# Mutating a minibinder against an Emticicia LytTR family regulator

The target, a LytTR family transcriptional regulator from Emticicia, is represented by this sequence: MNANFNIKNDNLVRVGGHKKFNPSIIVLMEADINYTKVHLNSGKVIYVATNLKKLEERLATNVSFFRSHRSFIINLNHVINTCGEDTIQLANNKTVLVARRRKEALVQKLACLKMAV

The starting minibinder has this sequence: MRLLIVIKKIKKDEFEVYYYLNEKKIIIGYAKSKKEAKQIIAKKYKGTLKPFGSGKTYFLYILKITKIKNQ

Backbone model:
């Protein structure tokens, strides 16, 4: 087992119970009344009881995730564009809100996320 | 190399053109229109601009740089 494989396993995100995913396949997490919807790049949606505040804490070291709104944590690697003043288009035709006070931080984070050749 | 270029509307006829490098804001220039802002970018970099986002204040482009012109 090589070092790259071990690093990938150590980077799994626990979203609820025993459910862990590679961060790269998570598109967004959306607050629901009693649950959190975890949207995967496959289009699959996983419902978990873990709230966004706790999920944000678990993701604190992952620079790709950004709390865009009280109702959303998004994966910046899945942002297609920032269409409109307060909305972000993500993979799988998902559109989420960005709070006005978060817009400048979003722009900075997107600009700092390297899109290297 | 790719950069996310930000064109920020400061007020009517005033646009700030910049990007971030290692969390530092790098100002490319100031323009009177979005068209002029794109011309400023083209003067400094050889590459292509792809629209990434548009709103009222922030206009975002992905610049794919092939090489830097006359820098």
């Amino acid at each position: 087992m090589n070092a790259n494989f071990n690093i990938k396993n150590d980077n799994l995100v626990r979203v609820g119970g025993h459910k862990k995913f590679n961060p790269s396949i998570i598109v967004l997490m959306e607050a629901d009344i009693n649950y959190t919807k975890v949207h995967l790049n496959s289009g699959k949606v996983i419902y978990v009881a873990t709230n966004l505040k706790k999920l944000e804490e678990r993701l604190a070291t992952n620079v790709s995730f950004f709390r865009s709104h009280r109702s959303f944590i998004i994966n910046l690697n899945h942002v297609i564009n920032t269409c409109g003043e307060d909305t972000i288009q993500l993979a799988n035709n998902k559109t989420v809100l960005v709070a006005r006070r978060r817009k400048e931080a979003l722009v900075q984070k997107l600009a700092c996320l390297k899109m290297a050749v | 190399m790719r950069l996310l270029i930000v064109i920020k509307k400061i007020k009517k006829d005033e646009f700030e053109v910049y990007y971030y490098l290692n969390e530092k804001k790098i100002i490319i220039g100031y323009a009177k229109s979005k068209k002029e802002a794109k011309q400023i970018i083209a003067k400094k970099y050889k590459g292509t601009l792809k629209p990434f986002g548009s709103g009222k204040t922030y206009f975002l482009y992905i610049l794919k740089i092939t090489k830097i012109k006359n820098q």

Every structure and binding outcome described here is a computational prediction, not a measurement.

## 1. Y18F and F52V

With Y18F and F52V, the binder is predicted to bind far worse than the starting design, which remains the parent sequence, the best so far. Binder Tyr18, in strand 2, only grazes target Val107. Binder Phe52, in strand 4, rests against target Val79, Ile80 and Asn81 and forms a main-chain hydrogen bond with Thr82. The variant cannot be placed reliably on the target. Losing the Phe52 ring is the likelier cause, although the missing Tyr18 hydroxyl may contribute.

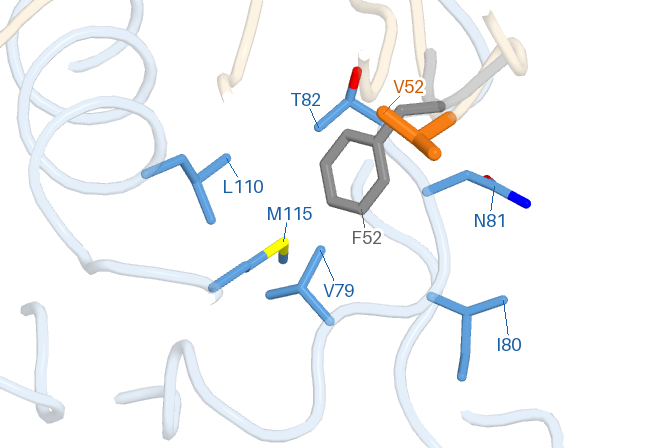
F52V is overlaid on the parent pose near target Val79, Ile80, Asn81 and Thr82, with the old side chain gray, the new one orange and target residues blue. Only one of the repeated predictions is pictured each time, with dashes for its possible hydrogen bonds; only those that persist from model to model count as bonds in the text.

## 2. Y20E

The Y20E variant underperforms by a wide margin in silico and is discarded. Binder Tyr20, in strand 2, lies against Gln108, Ala111 and Cys112 of a target helix, whereas glutamate gives no dependable model of the complex. This uncharged patch probably suits a broad ring better than a carboxylate, which is costly to withdraw from water.

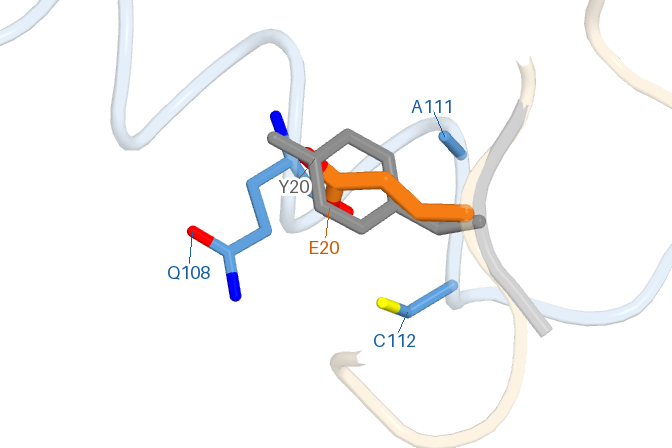
Y20E is overlaid on the parent pose beside target Gln108, Ala111 and Cys112.

## 3. E23D and F52V

Combining E23D with F52V yields a variant that is far inferior by the score, so the parent sequence stands. Aspartate shortens a binder loop residue that contacts target Cys112, and valine again removes the ring beside target Val79 to Asn81. No reliable binding arrangement emerges. Suspicion falls on F52V, shared with variant 1, but neither variant isolates it.

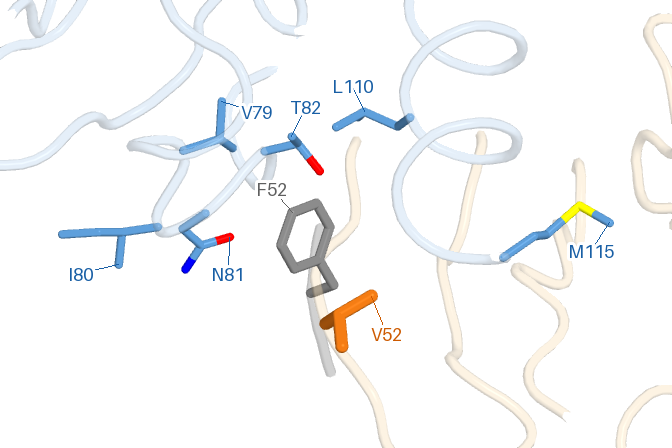
F52V is shown near target Val79, Ile80, Asn81 and Thr82.

## 4. F52A and G53S

The binder carrying F52A and G53S is predicted to bind much more weakly and is set aside. Binder Gly53 has only a glancing contact with target Thr82, next to the main-chain hydrogen bonds made by binder Phe52 and Ser54. The variant's position on the target is uncertain. Alanine gives up most of the nonpolar surface at position 52, and serine may crowd the paired backbones; either could be responsible.

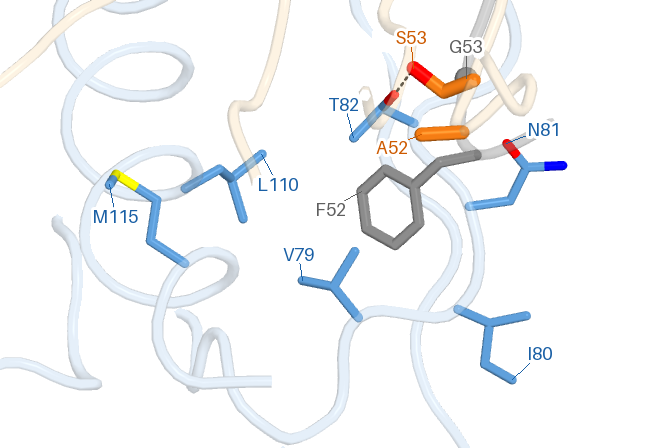
F52A and G53S are shown near target Val79, Ile80, Asn81 and Thr82.

## 5. K56R and Y58R

K56R with Y58R leaves predicted binding about the same, and neither is kept. Binder Arg56 preserves the lysine's contact and backbone hydrogen bond with target Glu85 and adds a salt bridge to it. In strand 5, binder Arg58 forms a salt bridge with target Glu104, but loses the tyrosine's contact with Val107 and brings its positive charge close to Lys103.

Elsewhere, binder Tyr18 and Tyr20 gain contact with target Glu104, and Tyr20 trades Ala111 for Val107. Binder Val6 and Leu60 both leave target Val107. Repulsion and lost nonpolar contact plausibly cancel the gains.

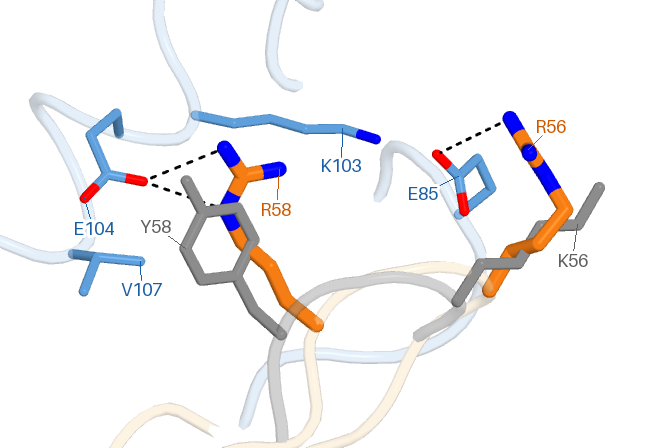
K56R and Y58R are shown with target Glu85, Lys103, Glu104 and Val107.

## 6. I62V

The I62V variant is level with the parent sequence by the score and is not adopted. Neither isoleucine nor valine at this strand 5 position holds a lasting contact with the target, so removing a methyl group probably leaves the interface undisturbed.

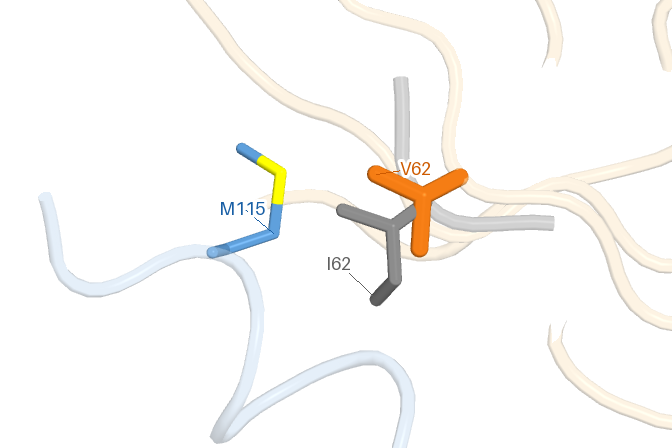
I62V is shown near target Met115.

## 7. R2Q

With R2Q, the binder is predicted to bind more tightly, and this variant becomes the parent sequence. Binder Arg2, in strand 1, merely brushes Met115 and Val117 in the target's C-terminal tail. Gln2 hydrogen-bonds to the backbone of target Lys114 and lies against Ala116, with which it also forms a main-chain hydrogen bond. A shorter, neutral amide seems to fit the tail's exposed backbone better, outweighing the loss of close contact between binder Lys56 and target Glu85.

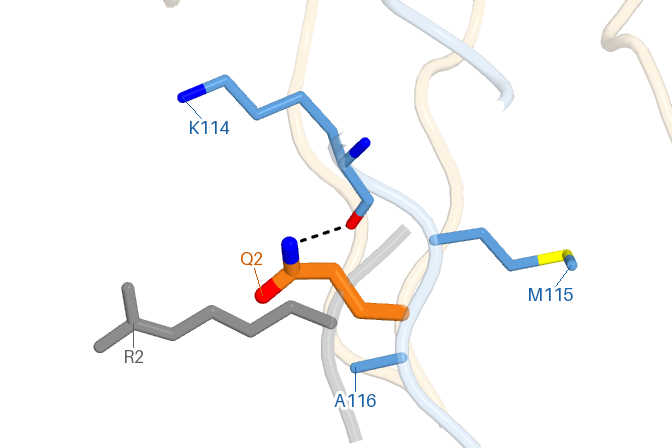
R2Q is shown with target Lys114, Met115 and Ala116.

## 8. L4F and T57Q

The variant with L4F and T57Q outperforms the parent sequence in silico, and both mutations are carried forward. In strand 1, binder Phe4 keeps the leucine's contacts with target Leu110 and Ala111 and also reaches Lys114. Binder Gln57, in a loop, gives up the threonine's hydrogen bonds to target Glu85.

Binder Tyr20 now meets target Cys112, and binder Phe52 meets Leu110. Target Glu104 loses a salt bridge with binder Lys8 and hydrogen bonds with binder Tyr18 and Tyr20. Greater nonpolar burial may repay these polar losses, though this variant cannot divide the credit between the mutations.

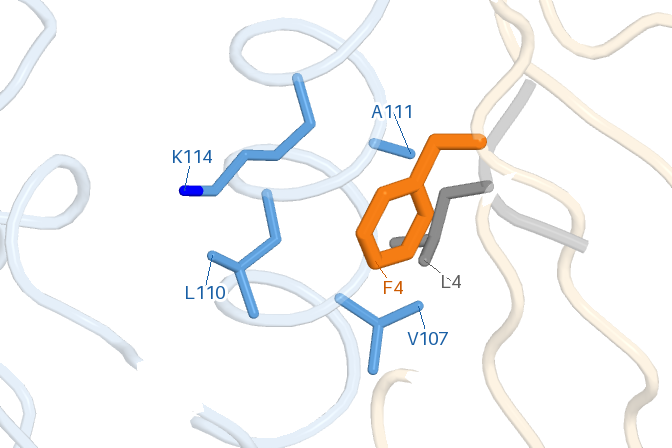
L4F is shown with target Val107, Leu110, Ala111 and Lys114.

## 9. K69L

K69L makes no appreciable difference to predicted binding and is dropped. The position lies in a loop near the binder's C-terminus, where neither residue steadily touches the target. The added hydrophobic surface apparently has nothing to engage.

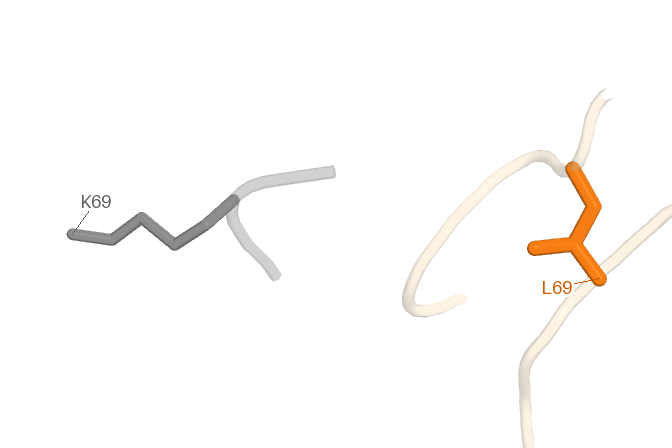
K69L is shown with the old binder overlaid on the new pose and no target residue close enough to draw.

## 10. E23G

The E23G variant is predicted to bind worse, so glutamate stays. In the parent sequence, binder Glu23 only skims target Gln108 and Cys112. Glycine retains a faint contact with Cys112, while binder Phe52 loses touch with target Leu110. A more flexible loop might unsettle the fit, but the local contacts explain little.

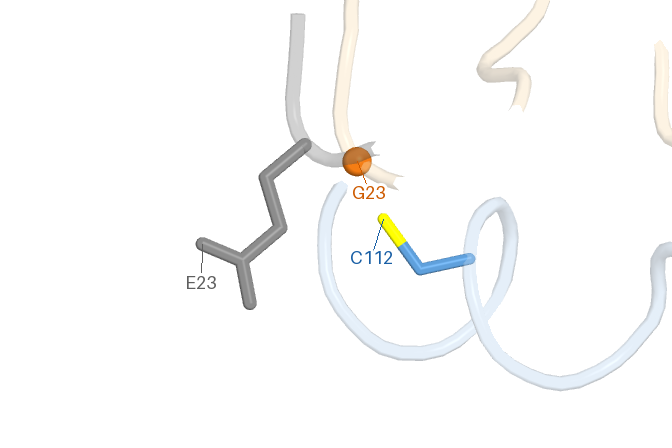
E23G is shown beside target Cys112.

## 11. F4E

F4E is far inferior by the score and is rejected. The binder's Phe4 ring covers target Leu110, Ala111 and Lys114; with glutamate, no trustworthy complex is modelled. Although Lys114 might seem a salt-bridge partner, the patch is largely nonpolar and probably penalizes a buried charge.

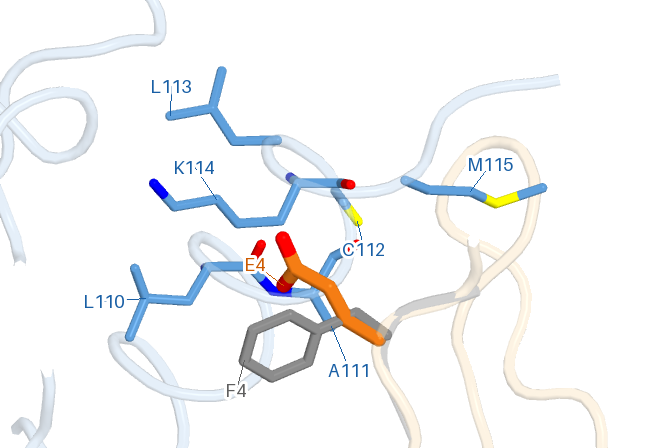
F4E is overlaid on the parent pose near target Leu110, Ala111 and Lys114.

## 12. F4L and D13N

Together, F4L and D13N are predicted to make the binder bind more weakly, and the parent sequence is retained. Binder Leu4 still touches target Leu110 and Ala111 but falls short of Lys114, and binder Tyr20 loses target Cys112. Binder Lys8 regains its salt bridge with target Glu104, and binder Ile62 meets Lys114, evidently without compensating. Binder position 13 makes no steady target contact as either residue, so the result suggests, without proving, that Phe4 drove the gain in variant 8.

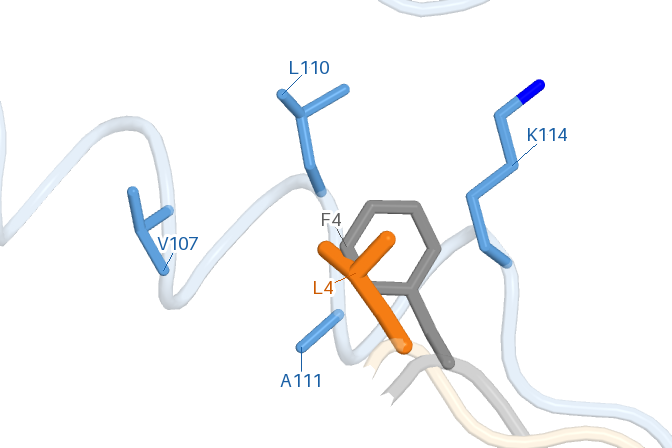
F4L is shown with target Val107, Leu110, Ala111 and Lys114.

## 13. F4W

The F4W variant is predicted to bind much worse and is not kept. Tryptophan is aromatic like binder Phe4, yet it yields no well-defined placement against target Leu110, Ala111 and Lys114. The site appears to limit size as well as polarity: leucine is tolerated and phenylalanine fits, but the fused indole ring is probably too bulky.

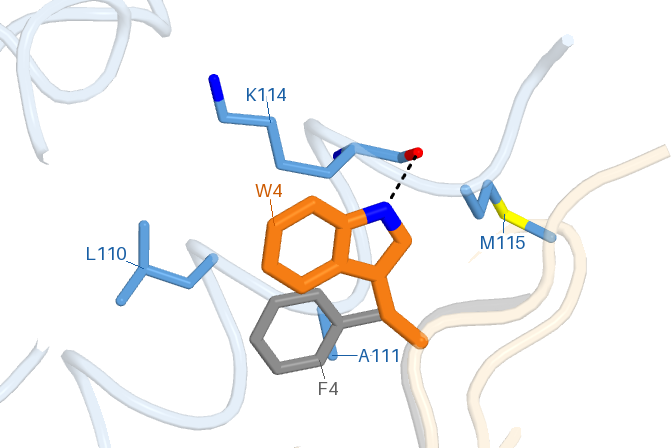
F4W is shown near target Leu110, Ala111, Lys114 and Met115.

## 14. Q2N and Y58Q

Pairing Q2N with Y58Q gives a variant that underperforms badly in silico, leaving the parent sequence in place. Binder Gln2 hydrogen-bonds to target Lys114 and Ala116, and binder Tyr58 leans on target Lys103 and Val107. The variant finds no convincing position on the target. Asparagine may be too short to reach the tail, or glutamine may cover the helix poorly. Since arginine is tolerated at binder position 58 in variant 5, losing the ring is not a sufficient explanation.

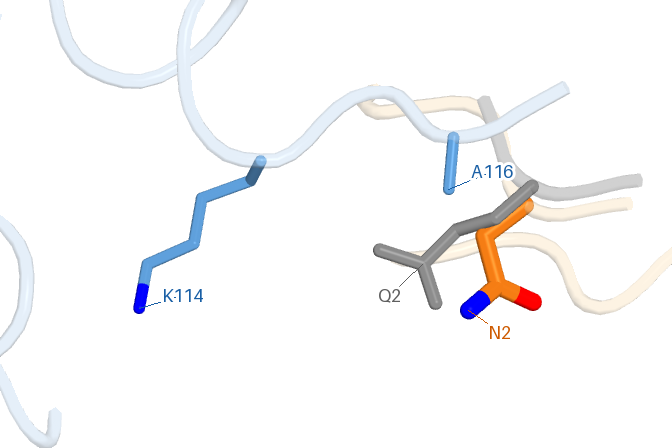
Q2N is overlaid on the parent pose beside target Lys114 and Ala116.

## 15. L21V

By the score, L21V is neither superior nor inferior, and leucine is retained. This strand 2 residue of the binder has only marginal contact with target Met115 before and after the mutation. Its exact size therefore seems to matter little.

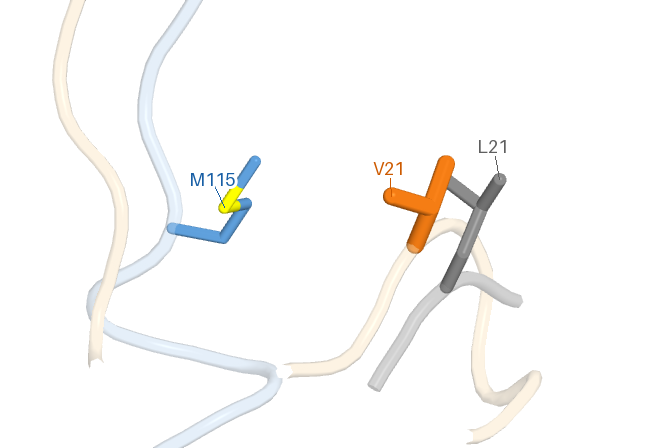
L21V is shown near target Met115.

## 16. E23V

With E23V, the binder is predicted to bind more weakly, and the mutation is discarded. Like glycine, valine loses the light touch of binder Glu23 on target Gln108 and keeps only a faint one on Cys112. Because both a flexible and a branched replacement fare worse, glutamate's length or charge may matter more than loop flexibility. The sparse contacts do not settle the question.

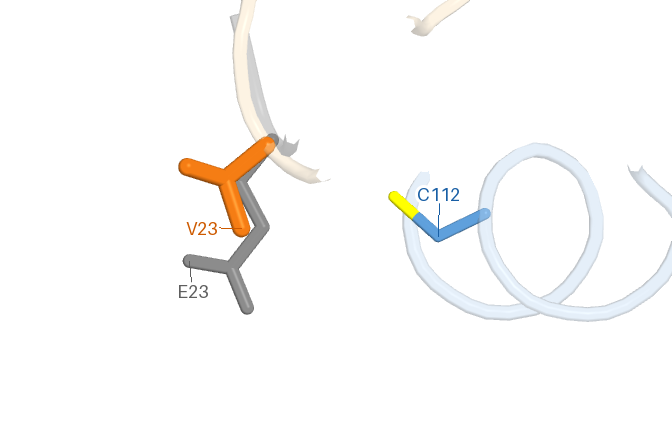
E23V is shown beside target Cys112.

## 17. I62M

The I62M variant is predicted to bind better and becomes the parent sequence. Binder Ile62 has no steady partner, whereas Met62 reaches Ala3 near the target's N-terminus. A longer, unbranched side chain plausibly spans a gap that isoleucine and valine leave open.

The whole binder also shifts on the target. Binder Val6 meets target Ala111, binder Tyr18 hydrogen-bonds to the Ala111 backbone, and binder Tyr20 settles against target Lys114. Binder Gln2 loses its interactions with target Lys114 and Ala116. The gain may therefore reflect the new arrangement as much as the methionine contact itself.

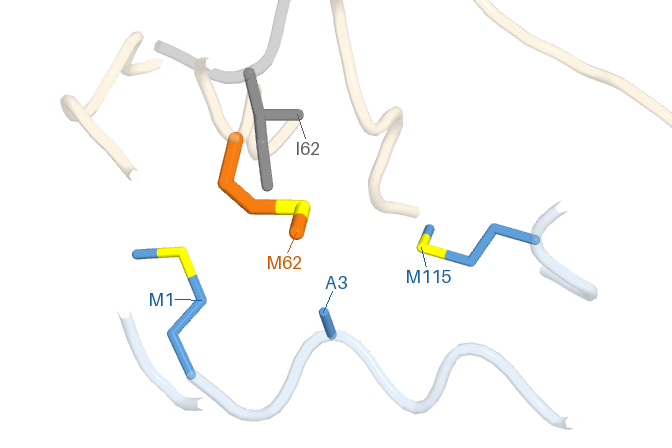
I62M is shown with target Met1, Ala3 and Met115.

## 18. Q2L and F52M

The variant with Q2L and F52M is predicted to bind far worse and is not adopted. Binder Gln2 now only brushes target Met1, Asn2 and Val117. Binder Phe52, by contrast, nestles among target Ala3, Phe5, Val79, Ile80, Asn81 and Leu110 and hydrogen-bonds through its backbone to Thr82. The variant gives no reliable complex. Flexible methionine probably cannot replace the flat ring in this pocket, although Q2L may share the blame.

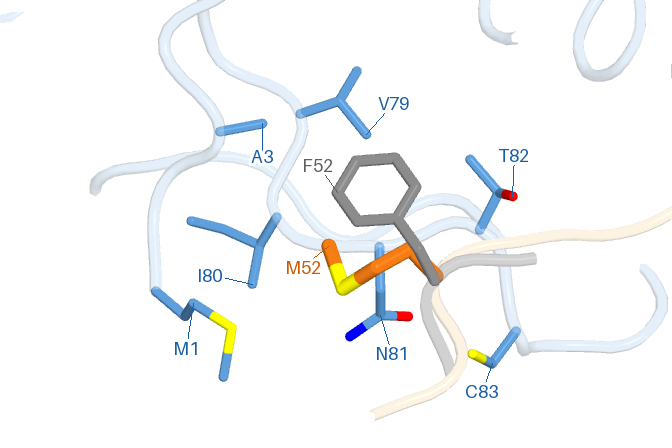
F52M is overlaid on the parent pose near target Ala3, Val79, Ile80, Asn81 and Thr82.

## What the predictions favor

The best design is variant 17, which carries R2Q, L4F, T57Q and I62M. It is far superior to the starting design by the score, and its interface is predicted with confidence.

Its sequence is: MQLFIVIKKIKKDEFEVYYYLNEKKIIIGYAKSKKEAKQIIAKKYKGTLKPFGSGKQYFLYMLKITKIKNQ

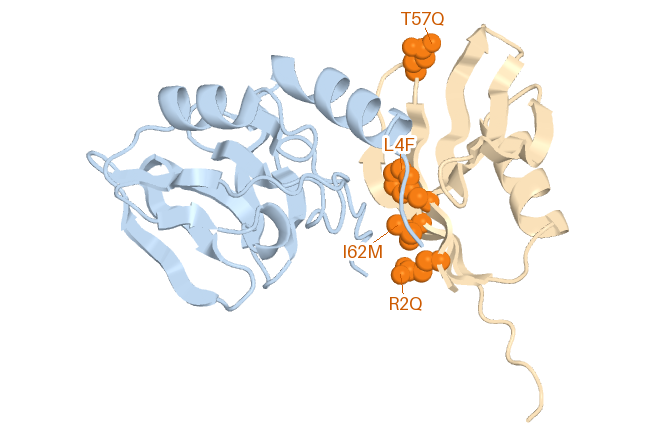
The final complex is shown with the target pale blue, the binder pale orange and the side chains that differ from the start as orange spheres.

The predictions favor a largely nonpolar binder sheet with well-fitted aromatic rings. Binder Phe4 covers target Phe5, Leu110 and Met115; leucine seems less effective there, and glutamate and tryptophan should be avoided. Binder Phe52 occupies the pocket around target Val79 to Asn81, with its backbone paired to Thr82. Every variant replacing it fares far worse, though each carries a second mutation.

Against the target's helix and tail, the models favor tyrosine over glutamate at binder position 20, beside Lys114. Binder Val6, Tyr58 and Leu60 cover the surface around target Ala111, while binder Tyr18 hydrogen-bonds to its backbone.

At the edges, the predictions favor long, nonpolar methionine at binder position 62 and glutamate over glycine or valine at 23. Glutamine is preferred to arginine at binder position 2, although its hydrogen bonds do not survive the shift. Extra salt bridges bring no predicted gain when they come with a nearby like charge and lost nonpolar contact.